A phenylalanine in a short helix of the target sat where the binder's first helix met it, beside a patch of mostly hydrophobic side chains. The target was the PaaX-like central Cas2-like domain-containing transcriptional repressor of Candidatus Yanofskybacteria, and the binder was a 64-residue miniprotein. All structures and binding changes here came from computational prediction, not measurement.

Target sequence: MNKSKNKGTKTLKNVRAFGVVKTILAVLQETVGITIKSFFPHPYSHIFCNHKNKQDFYLAIHRLNKRGLIKKIDGTFRLTRRGEKEAFFAHLDAQALLYKPKKLKWDGYWRMIIFDVPEKKRKYRDYLRQMLKTLGFKELQKSTWVTPYPIPDFLKELLWEERIKRFTRFINIKEIDYDQDLKKSFGLVKN

Starting binder: MSFYSGALRILDRLPPKRQLRLAKKLYAIFAQEYRETPDSDPEFKEGLESLLDYIQKIIEKNSR

The two are predicted to dock like this:
């Protein structure tokens, strides 16, 4: 088989399979459960005369069940406790992809987050740090991050859900001295 | 596309607050799939565009 053709086909199949999994998790997070008929109410869905989409759904359900992220109760698929956690982080990742702060007009205020998260929560501190980088925050010094844009609500959700809020502070700042390099890094100065 | 249409049907029946939350999640998921879908699959890509347009309207309506 052609190496590039197989790689391309496998990549596209993987994208669609992960999209179905993420969609199921997102739906389950906002509902009390789903059935197969929730997704495939068309009469032909009962006879399986088609299709790749239905096959992708069954594969996603199998994968989620094997990973312990969902369970079937009285014909309804629902999230487990592990599934709720997985769906939460998928939600945060999705929100980060939608975050477009450069479309906002700067109001002249700086927003700073400072934190001192204990070593036993290092996993969540590292996730927070990586999220701040992804969101375009600039690190002024160790564990001190700044942005000219409002703090998105999903970042606050992360802090509360993982019980690290008490190790953090959000500070709204009218003025920072020596801020020309900072303004330049956010494109807030003329060429 | 019947799977994605099923997800939208579930979305349509949610109370407004949950509907807005799910719509934002689905938009992010489908937007990522759109970017990762090659131009050699135009039918799937066009289907995703239609889904994204529909979801965008829900987000905009519930954001007023």
């Amino acid at each position: 088989m052609n190496k590039s053709k197989n790689k391309g086909t496998k990549t596209l199949k993987n994208v669609r399979a992960f999209g179905v999994v993420k969609t199921i998790l997102a739906v389950l997070q906002e509902t009390v459960g789903i059935t197969i008929k929730s997704f495939f109410p068309h009469p032909y869905s009962h006879i399986f005369c088609n299709h790749k989409n239905k096959q992708d759904f069954y594969l996603a359900i199998h994968r989620l069940n094997k990973r312990g992220l969902i369970k079937k109760i009285d014909g309804t698929f629902r999230l487990t406790r592990r599934g709720e956690k997985e769906a939460f982080f998928a939600h945060l990742d999705a929100q980060a992809l939608l975050y477009k702060p450069k479309k906002l007009k700067w109001d002249g205020y700086w927003r700073m987050i400072i934190f001192d998260v204990p070593e036993k929560k290092r996993k969540y501190r590292d996730y927070l740090r990586q999220m701040l980088k992804t969101l375009g925050f600039k690190e002024l010094q160790k564990s001190t991050w700044v942005t000219p844009y409002p703090i998105p609500d999903f970042l606050k959700e992360l802090l509360w859900e993982e019980r690290i809020k008490r190790f953090t502070r959000f500070i709204n700042i009218k003025e920072i001295d020596y801020d020309q390099d900072l303004k330049k890094s956010f494109g807030l100065v003329k060429n | 596309m019947s799977f994605y249409s099923g997800a939208l049907r579930i979305l349509d029946r949610l109370p407004p607050k949950r509907q807005l939350r799910l719509a934002k999640k689905l938009y992010a998921i489908f937007a990522q799939e759109y970017r990762e879908t090659p131009d050699s699959d135009p039918e799937f890509k066009e289907g995703l565009e239609s889904l994204l347009d529909y979801i965008q309207k829900i987000i905009e309506k519930n954001s007023r």

Each step changed the incumbent, the best design up to that point.

## Step 1: p.Phe3Glu + p.Leu22Phe

With p.Phe3Glu + p.Leu22Phe, predicted affinity fell sharply, and no reliable complex emerged. In the binder's first helix, Phe3 had nestled among target Val20, Thr23, Ile24, Phe39, Phe40 and Phe57. In its second, Leu22 had met target Ala26, Val27 and Glu30. Burying a charge, crowding in a ring, or both could have been responsible.

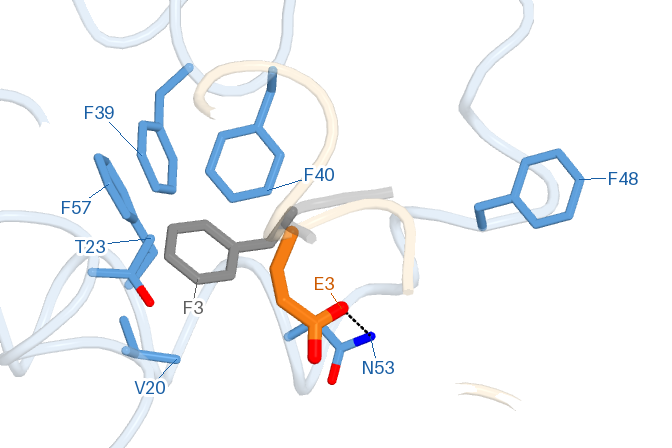
Close-up of p.Phe3Glu with target Val20, Phe39, Phe40 and Phe57, the old side chain gray, the new one orange and the target blue. Each close-up shows one of several predicted models, with close polar atoms joined by dashes; some don't hold up in repeat predictions, and the text doesn't count them.

## Step 2: p.Ala7His + p.Ile29Gln

Carrying p.Ala7His + p.Ile29Gln, the binder was severely impaired in predicted binding and had no dependable placement. Ala7 had grazed target Thr23 and Phe39, while Ile29 had leaned on target Lys22. Either polar replacement may have disturbed nonpolar packing.

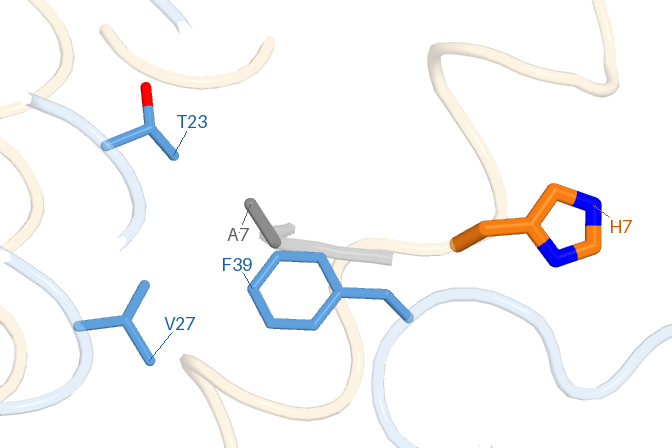
p.Ala7His, laid onto the earlier pose, with target Thr23, Val27 and Phe39.

## Step 3: p.Ala7Leu

Against the target, the p.Ala7Leu form was predicted to perform on a par with the incumbent. Leucine pressed more fully against target Thr23 and Phe39, and the binder shifted. The extra bulk apparently fitted without helping.

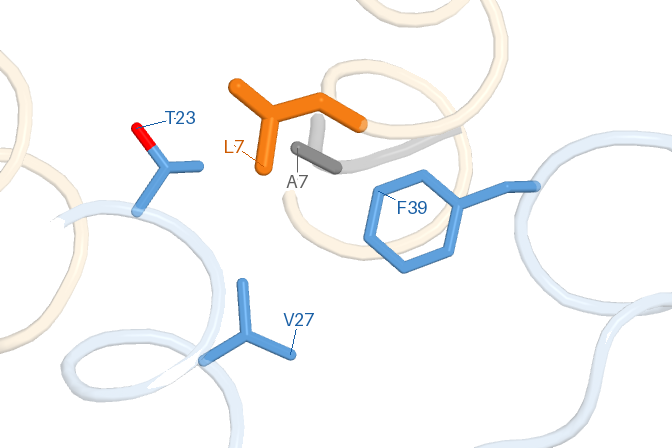
p.Ala7Leu with target Thr23, Val27 and Phe39.

## Step 4: p.Leu14Ala + p.Asp41Tyr

The binder bearing p.Leu14Ala + p.Asp41Tyr performed like the incumbent in the prediction. Both positions lay in loops. Ala14 lost leucine's faint contact with target Glu30 and Thr31. Tyr41 exchanged aspartate's salt bridge to target Arg16 for contact with target Leu12 and a hydrogen bond to the target's Gly8 backbone, perhaps an even trade.

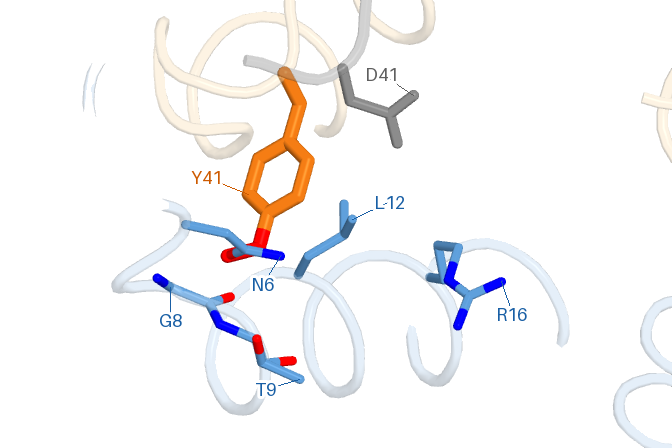
p.Asp41Tyr with target Gly8, Leu12 and Arg16.

## Step 5: p.Leu14Arg + p.Glu33Asp

With p.Leu14Arg + p.Glu33Asp, predicted affinity stayed put. Arg14 made fuller contact with target Thr31, and shortening the second-helix acid at position 33 moved its contact from target Gly19 to Val15. Position 14 seemed tolerant of very different side chains.

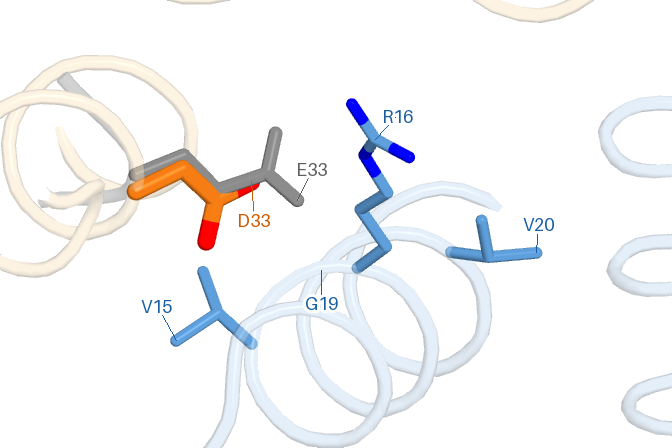
p.Glu33Asp with target Val15, Arg16 and Gly19.

## Step 6: p.Lys25Leu

Carrying p.Lys25Leu, the binder was essentially unchanged in predicted binding. Leucine kept lysine's contacts with target Ala26 and His91 but lost its hydrogen bond to target Gln29 and salt bridge to target Glu30. Those polar links therefore looked dispensable.

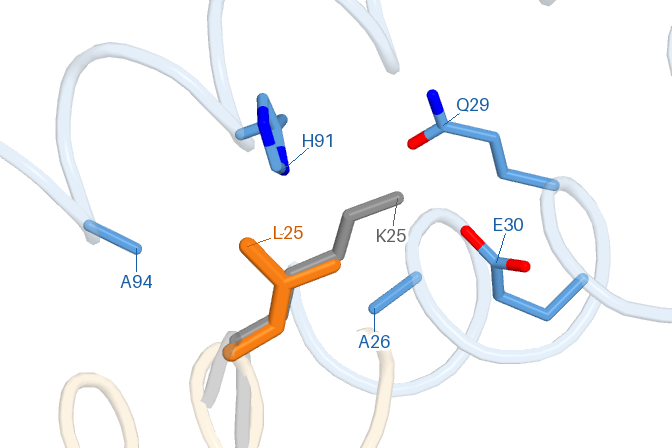
p.Lys25Leu with target Ala26, Gln29, Glu30 and His91.

## Step 7: p.Gly6Arg + p.Arg18Leu

The p.Gly6Arg + p.Arg18Leu form was predicted to perform worse than the incumbent. Where glycine had skimmed the surface, Arg6 reached target Phe39, Phe40 and Cys49 and hydrogen-bonded to the Phe39 backbone. However, binder Arg9 left target Pro41, and Leu18 lost arginine's hydrogen bond to the target's Glu30 backbone. These losses may have outweighed the gains.

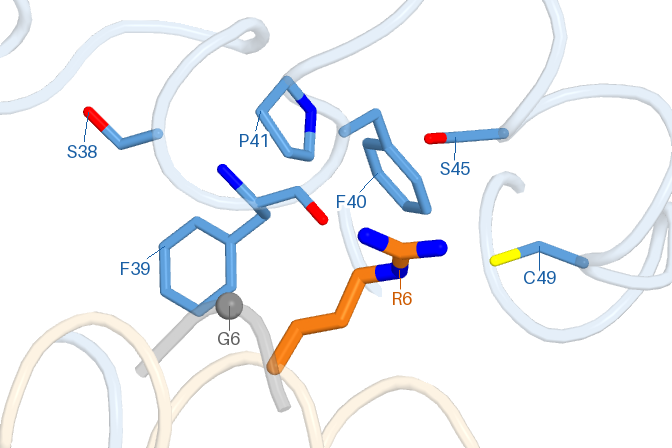
p.Gly6Arg with target Phe39, Phe40, Pro41 and Cys49.

## Step 8: p.Leu22Glu + p.Lys25His

The binder bearing p.Leu22Glu + p.Lys25His badly underperformed the incumbent in the prediction, with no trustworthy pose. Glu22 put an acid where leucine had met target Ala26, Val27 and the likewise acidic Glu30. That seemed the likelier cause, since position 25 had tolerated leucine, but histidine was not tested alone.

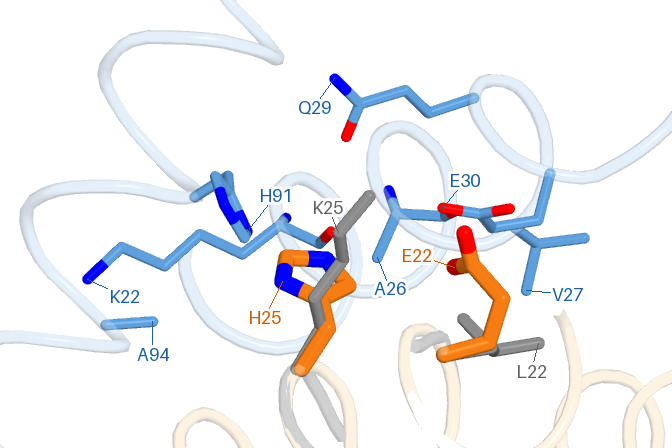
p.Leu22Glu + p.Lys25His, laid onto the earlier pose, with target Ala26, Val27, Glu30 and His91.

## Step 9: p.Lys24Gln + p.Lys25Asn

With p.Lys24Gln + p.Lys25Asn, predicted affinity increased, and this became the incumbent. Lys24 had only brushed target Gln95 and Leu98, whereas Gln24 hydrogen-bonded to the first and rested against the second. Asn25 gave up lysine's links to target Ala26, Gln29 and Glu30 and hydrogen-bonded to target His91. Neutral amides apparently suited this target helix, though their contributions were not separated.

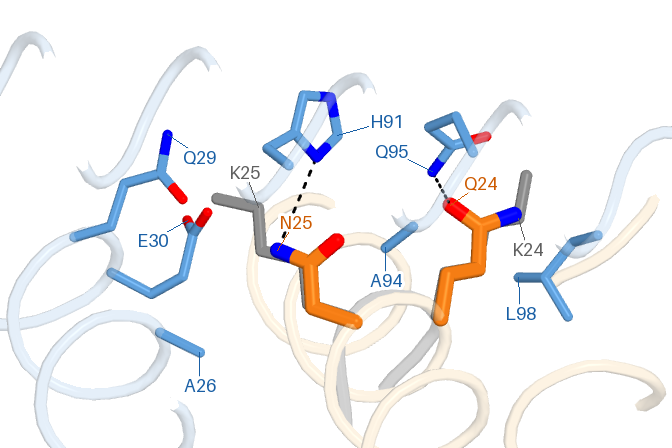
p.Lys24Gln + p.Lys25Asn with target His91, Gln95 and Leu98.

## Step 10: p.Ala7Leu + p.Thr37Ala

Carrying p.Ala7Leu + p.Thr37Ala, the binder was about unchanged in predicted binding. Leu7 again filled in against target Thr23 and Phe39, but binder Phe3 lost target Ile24. Loop residue 37 gave up only a marginal contact with target Arg16.

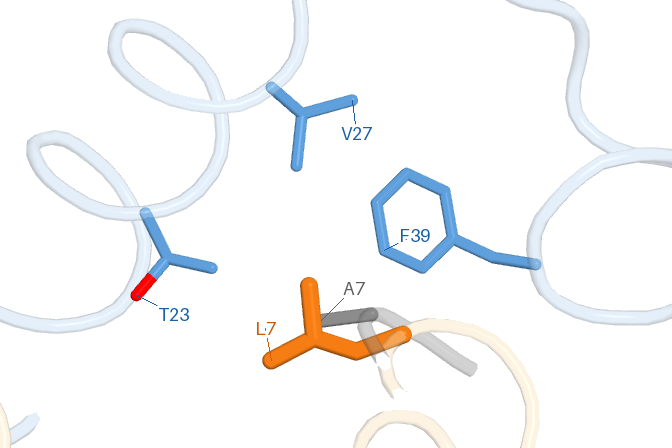
p.Ala7Leu with target Thr23, Val27 and Phe39.

## Step 11: p.Glu33Met

The p.Glu33Met form was predicted to perform better than the incumbent and replaced it. Glutamate had been only loosely near target Val15, Arg16 and Gly19, while methionine lay against Val15, Phe18 and Gly19. This nonpolar patch probably suited a flexible hydrophobic chain better than either acid. Binder Tyr4 also gained a hydrogen bond to the target's Val20 backbone, and binder Arg21 one to target His91.

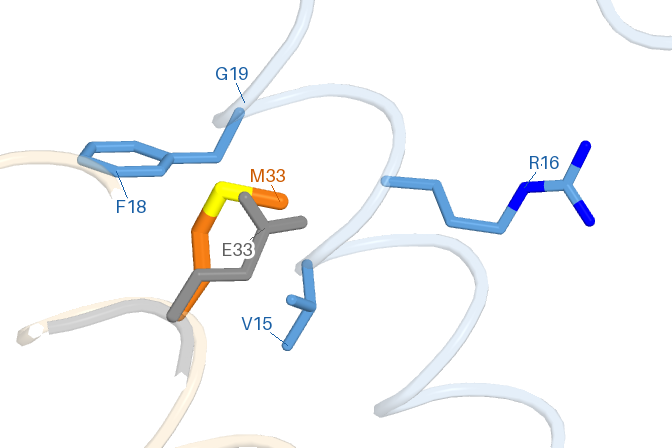
p.Glu33Met with target Val15, Phe18 and Gly19.

## Step 12: p.Arg21Met + p.Leu26Ala

The binder bearing p.Arg21Met + p.Leu26Ala fell far below the incumbent in the prediction and could not be placed reliably. Methionine could not replace Arg21's salt bridges to target Glu30 and Glu157 or its hydrogen bond to target His91. Alanine removed most of the side chain that had covered target Thr23. Either loss may have sufficed.

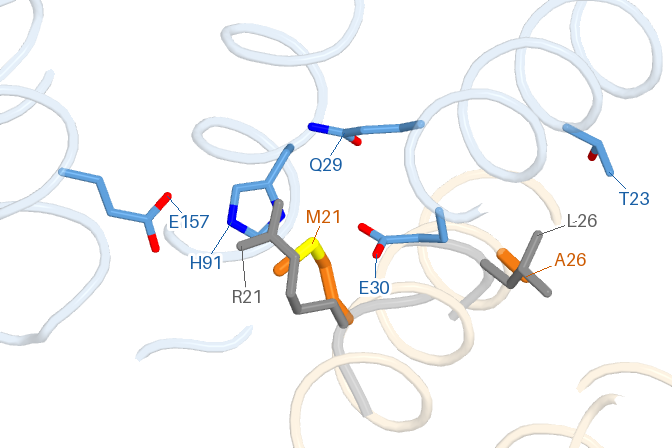
p.Arg21Met + p.Leu26Ala, laid onto the earlier pose, with target Thr23, Glu30, His91 and Glu157.

## Step 13: p.Phe3Leu + p.Phe44Tyr

With p.Phe3Leu + p.Phe44Tyr, predicted affinity decreased. Leu3 kept target Val20, Phe39 and Phe57 and reached Asn53, but lost Thr23, Ile24 and Phe40. In the binder's third helix, Tyr44 preserved phenylalanine's contacts with target Leu12 and Arg16. An underfilled pocket at position 3 was thus the likelier, though unproven, explanation.

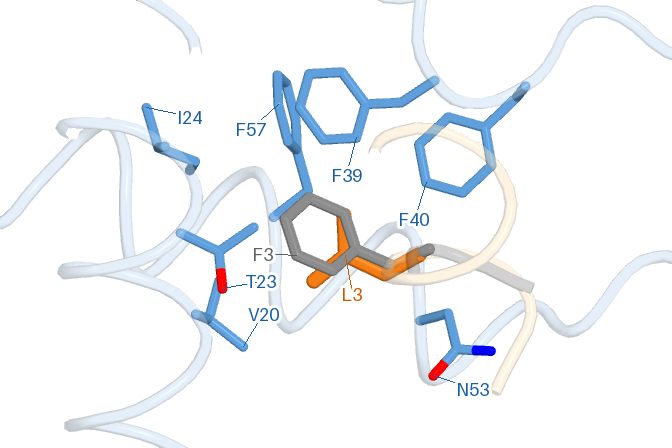
p.Phe3Leu with target Val20, Thr23, Ile24, Phe39, Phe40 and Phe57.

## Step 14: p.Leu26Arg

Carrying p.Leu26Arg alone, the binder was severely impaired in predicted binding, and no credible complex formed. Leucine had sat against target Thr23, where a long, charged side chain probably could not be accommodated.

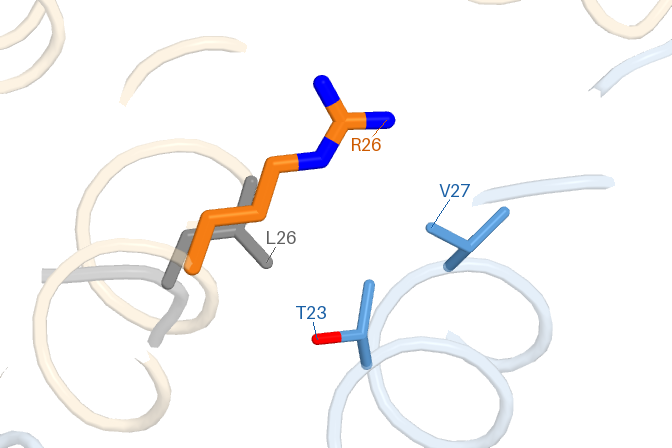
p.Leu26Arg, laid onto the earlier pose, with target Thr23 and Val27.

## Step 15: p.Ile10Phe + p.Phe44Met

The p.Ile10Phe + p.Phe44Met form was predicted to perform worse than the incumbent. Phe10 kept isoleucine's contacts with target Val27, Ser38 and Phe39 and added Thr31 and Ile34, but Met44 scarcely reached target Leu12 and Arg16. Binder Leu26 also lost target Thr23, and binder Met33 lost target Phe18. Either change may have unsettled the fit.

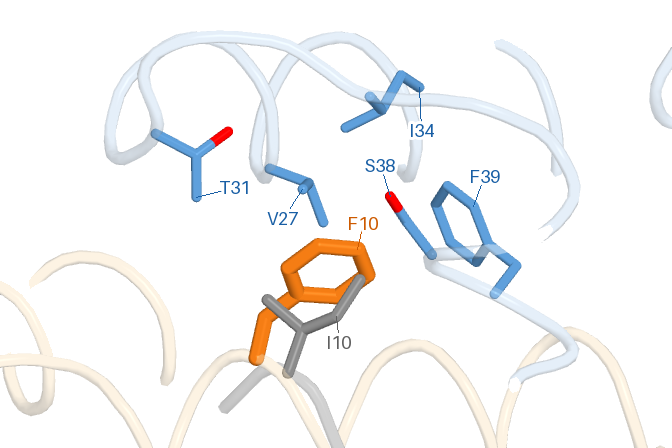
p.Ile10Phe with target Val27, Thr31, Ile34, Ser38 and Phe39.

## Step 16: p.Ala28Val + p.Thr37Ala

The binder bearing p.Ala28Val + p.Thr37Ala outperformed the incumbent in the prediction and was kept. Val28 extended alanine's contact with target Ala94 to Leu98, plausibly filling a small hydrophobic gap. Position 37 remained peripheral, and binder Phe44 gained target Val15. Ala37 had brought no gain alongside Leu7, which hinted at valine as the cause without isolating it.

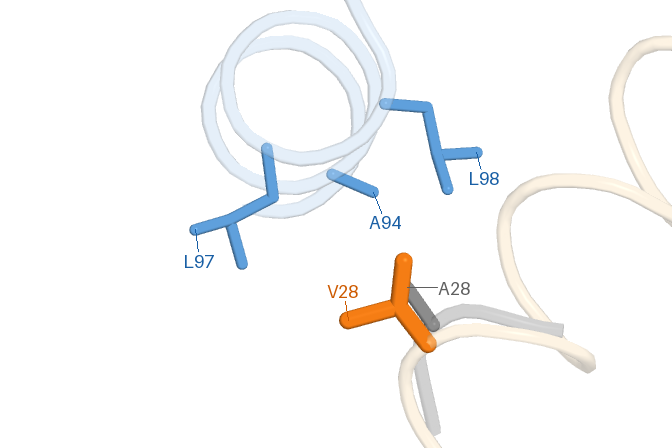
p.Ala28Val with target Ala94, Leu97 and Leu98.

## The resulting design

The best design carried p.Lys24Gln + p.Lys25Asn + p.Ala28Val + p.Glu33Met + p.Thr37Ala. Its interface was modelled with confidence, and its predicted binding was far better than the starting binder's.

Final binder: MSFYSGALRILDRLPPKRQLRLAQNLYVIFAQMYREAPDSDPEFKEGLESLLDYIQKIIEKNSR

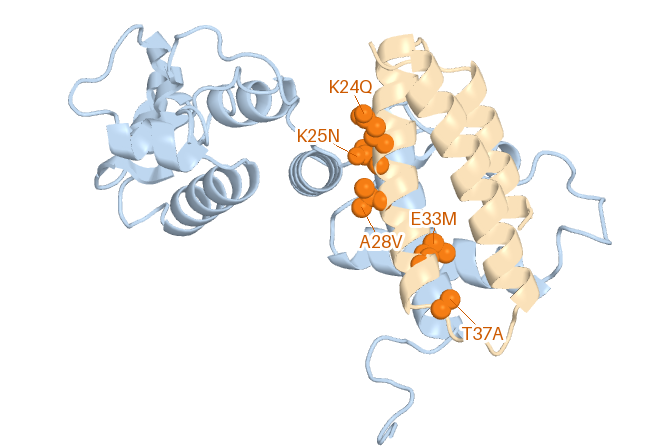
The whole final complex, target pale blue and binder pale orange, with side chains that differ from the start as orange spheres.

## What the target wanted

The predictions favored a hydrophobic core: binder Phe3 in the pocket around target Phe39, Ile10 and Leu22 against target Val27, and Leu26 over target Thr23. Nearby, they favored methionine at binder position 33 against target Val15 and Phe18, valine at 28 against target Ala94 and Leu98, and keeping Phe44 by target Leu12 and Arg16.

At the polar edge, the best design had amides at binder positions 24 and 25 facing target Gln95 and His91, and arginines at 18 and 21 beside target Glu30.

The predictions argued against charge at binder position 26. Less certainly, because the changes came in pairs, they disfavored acids at 3 and 22, smaller side chains at 3 and 26, and aromatic rings at 10 and 22. Extra contacts at 7, 14 or 41 brought no predicted gain.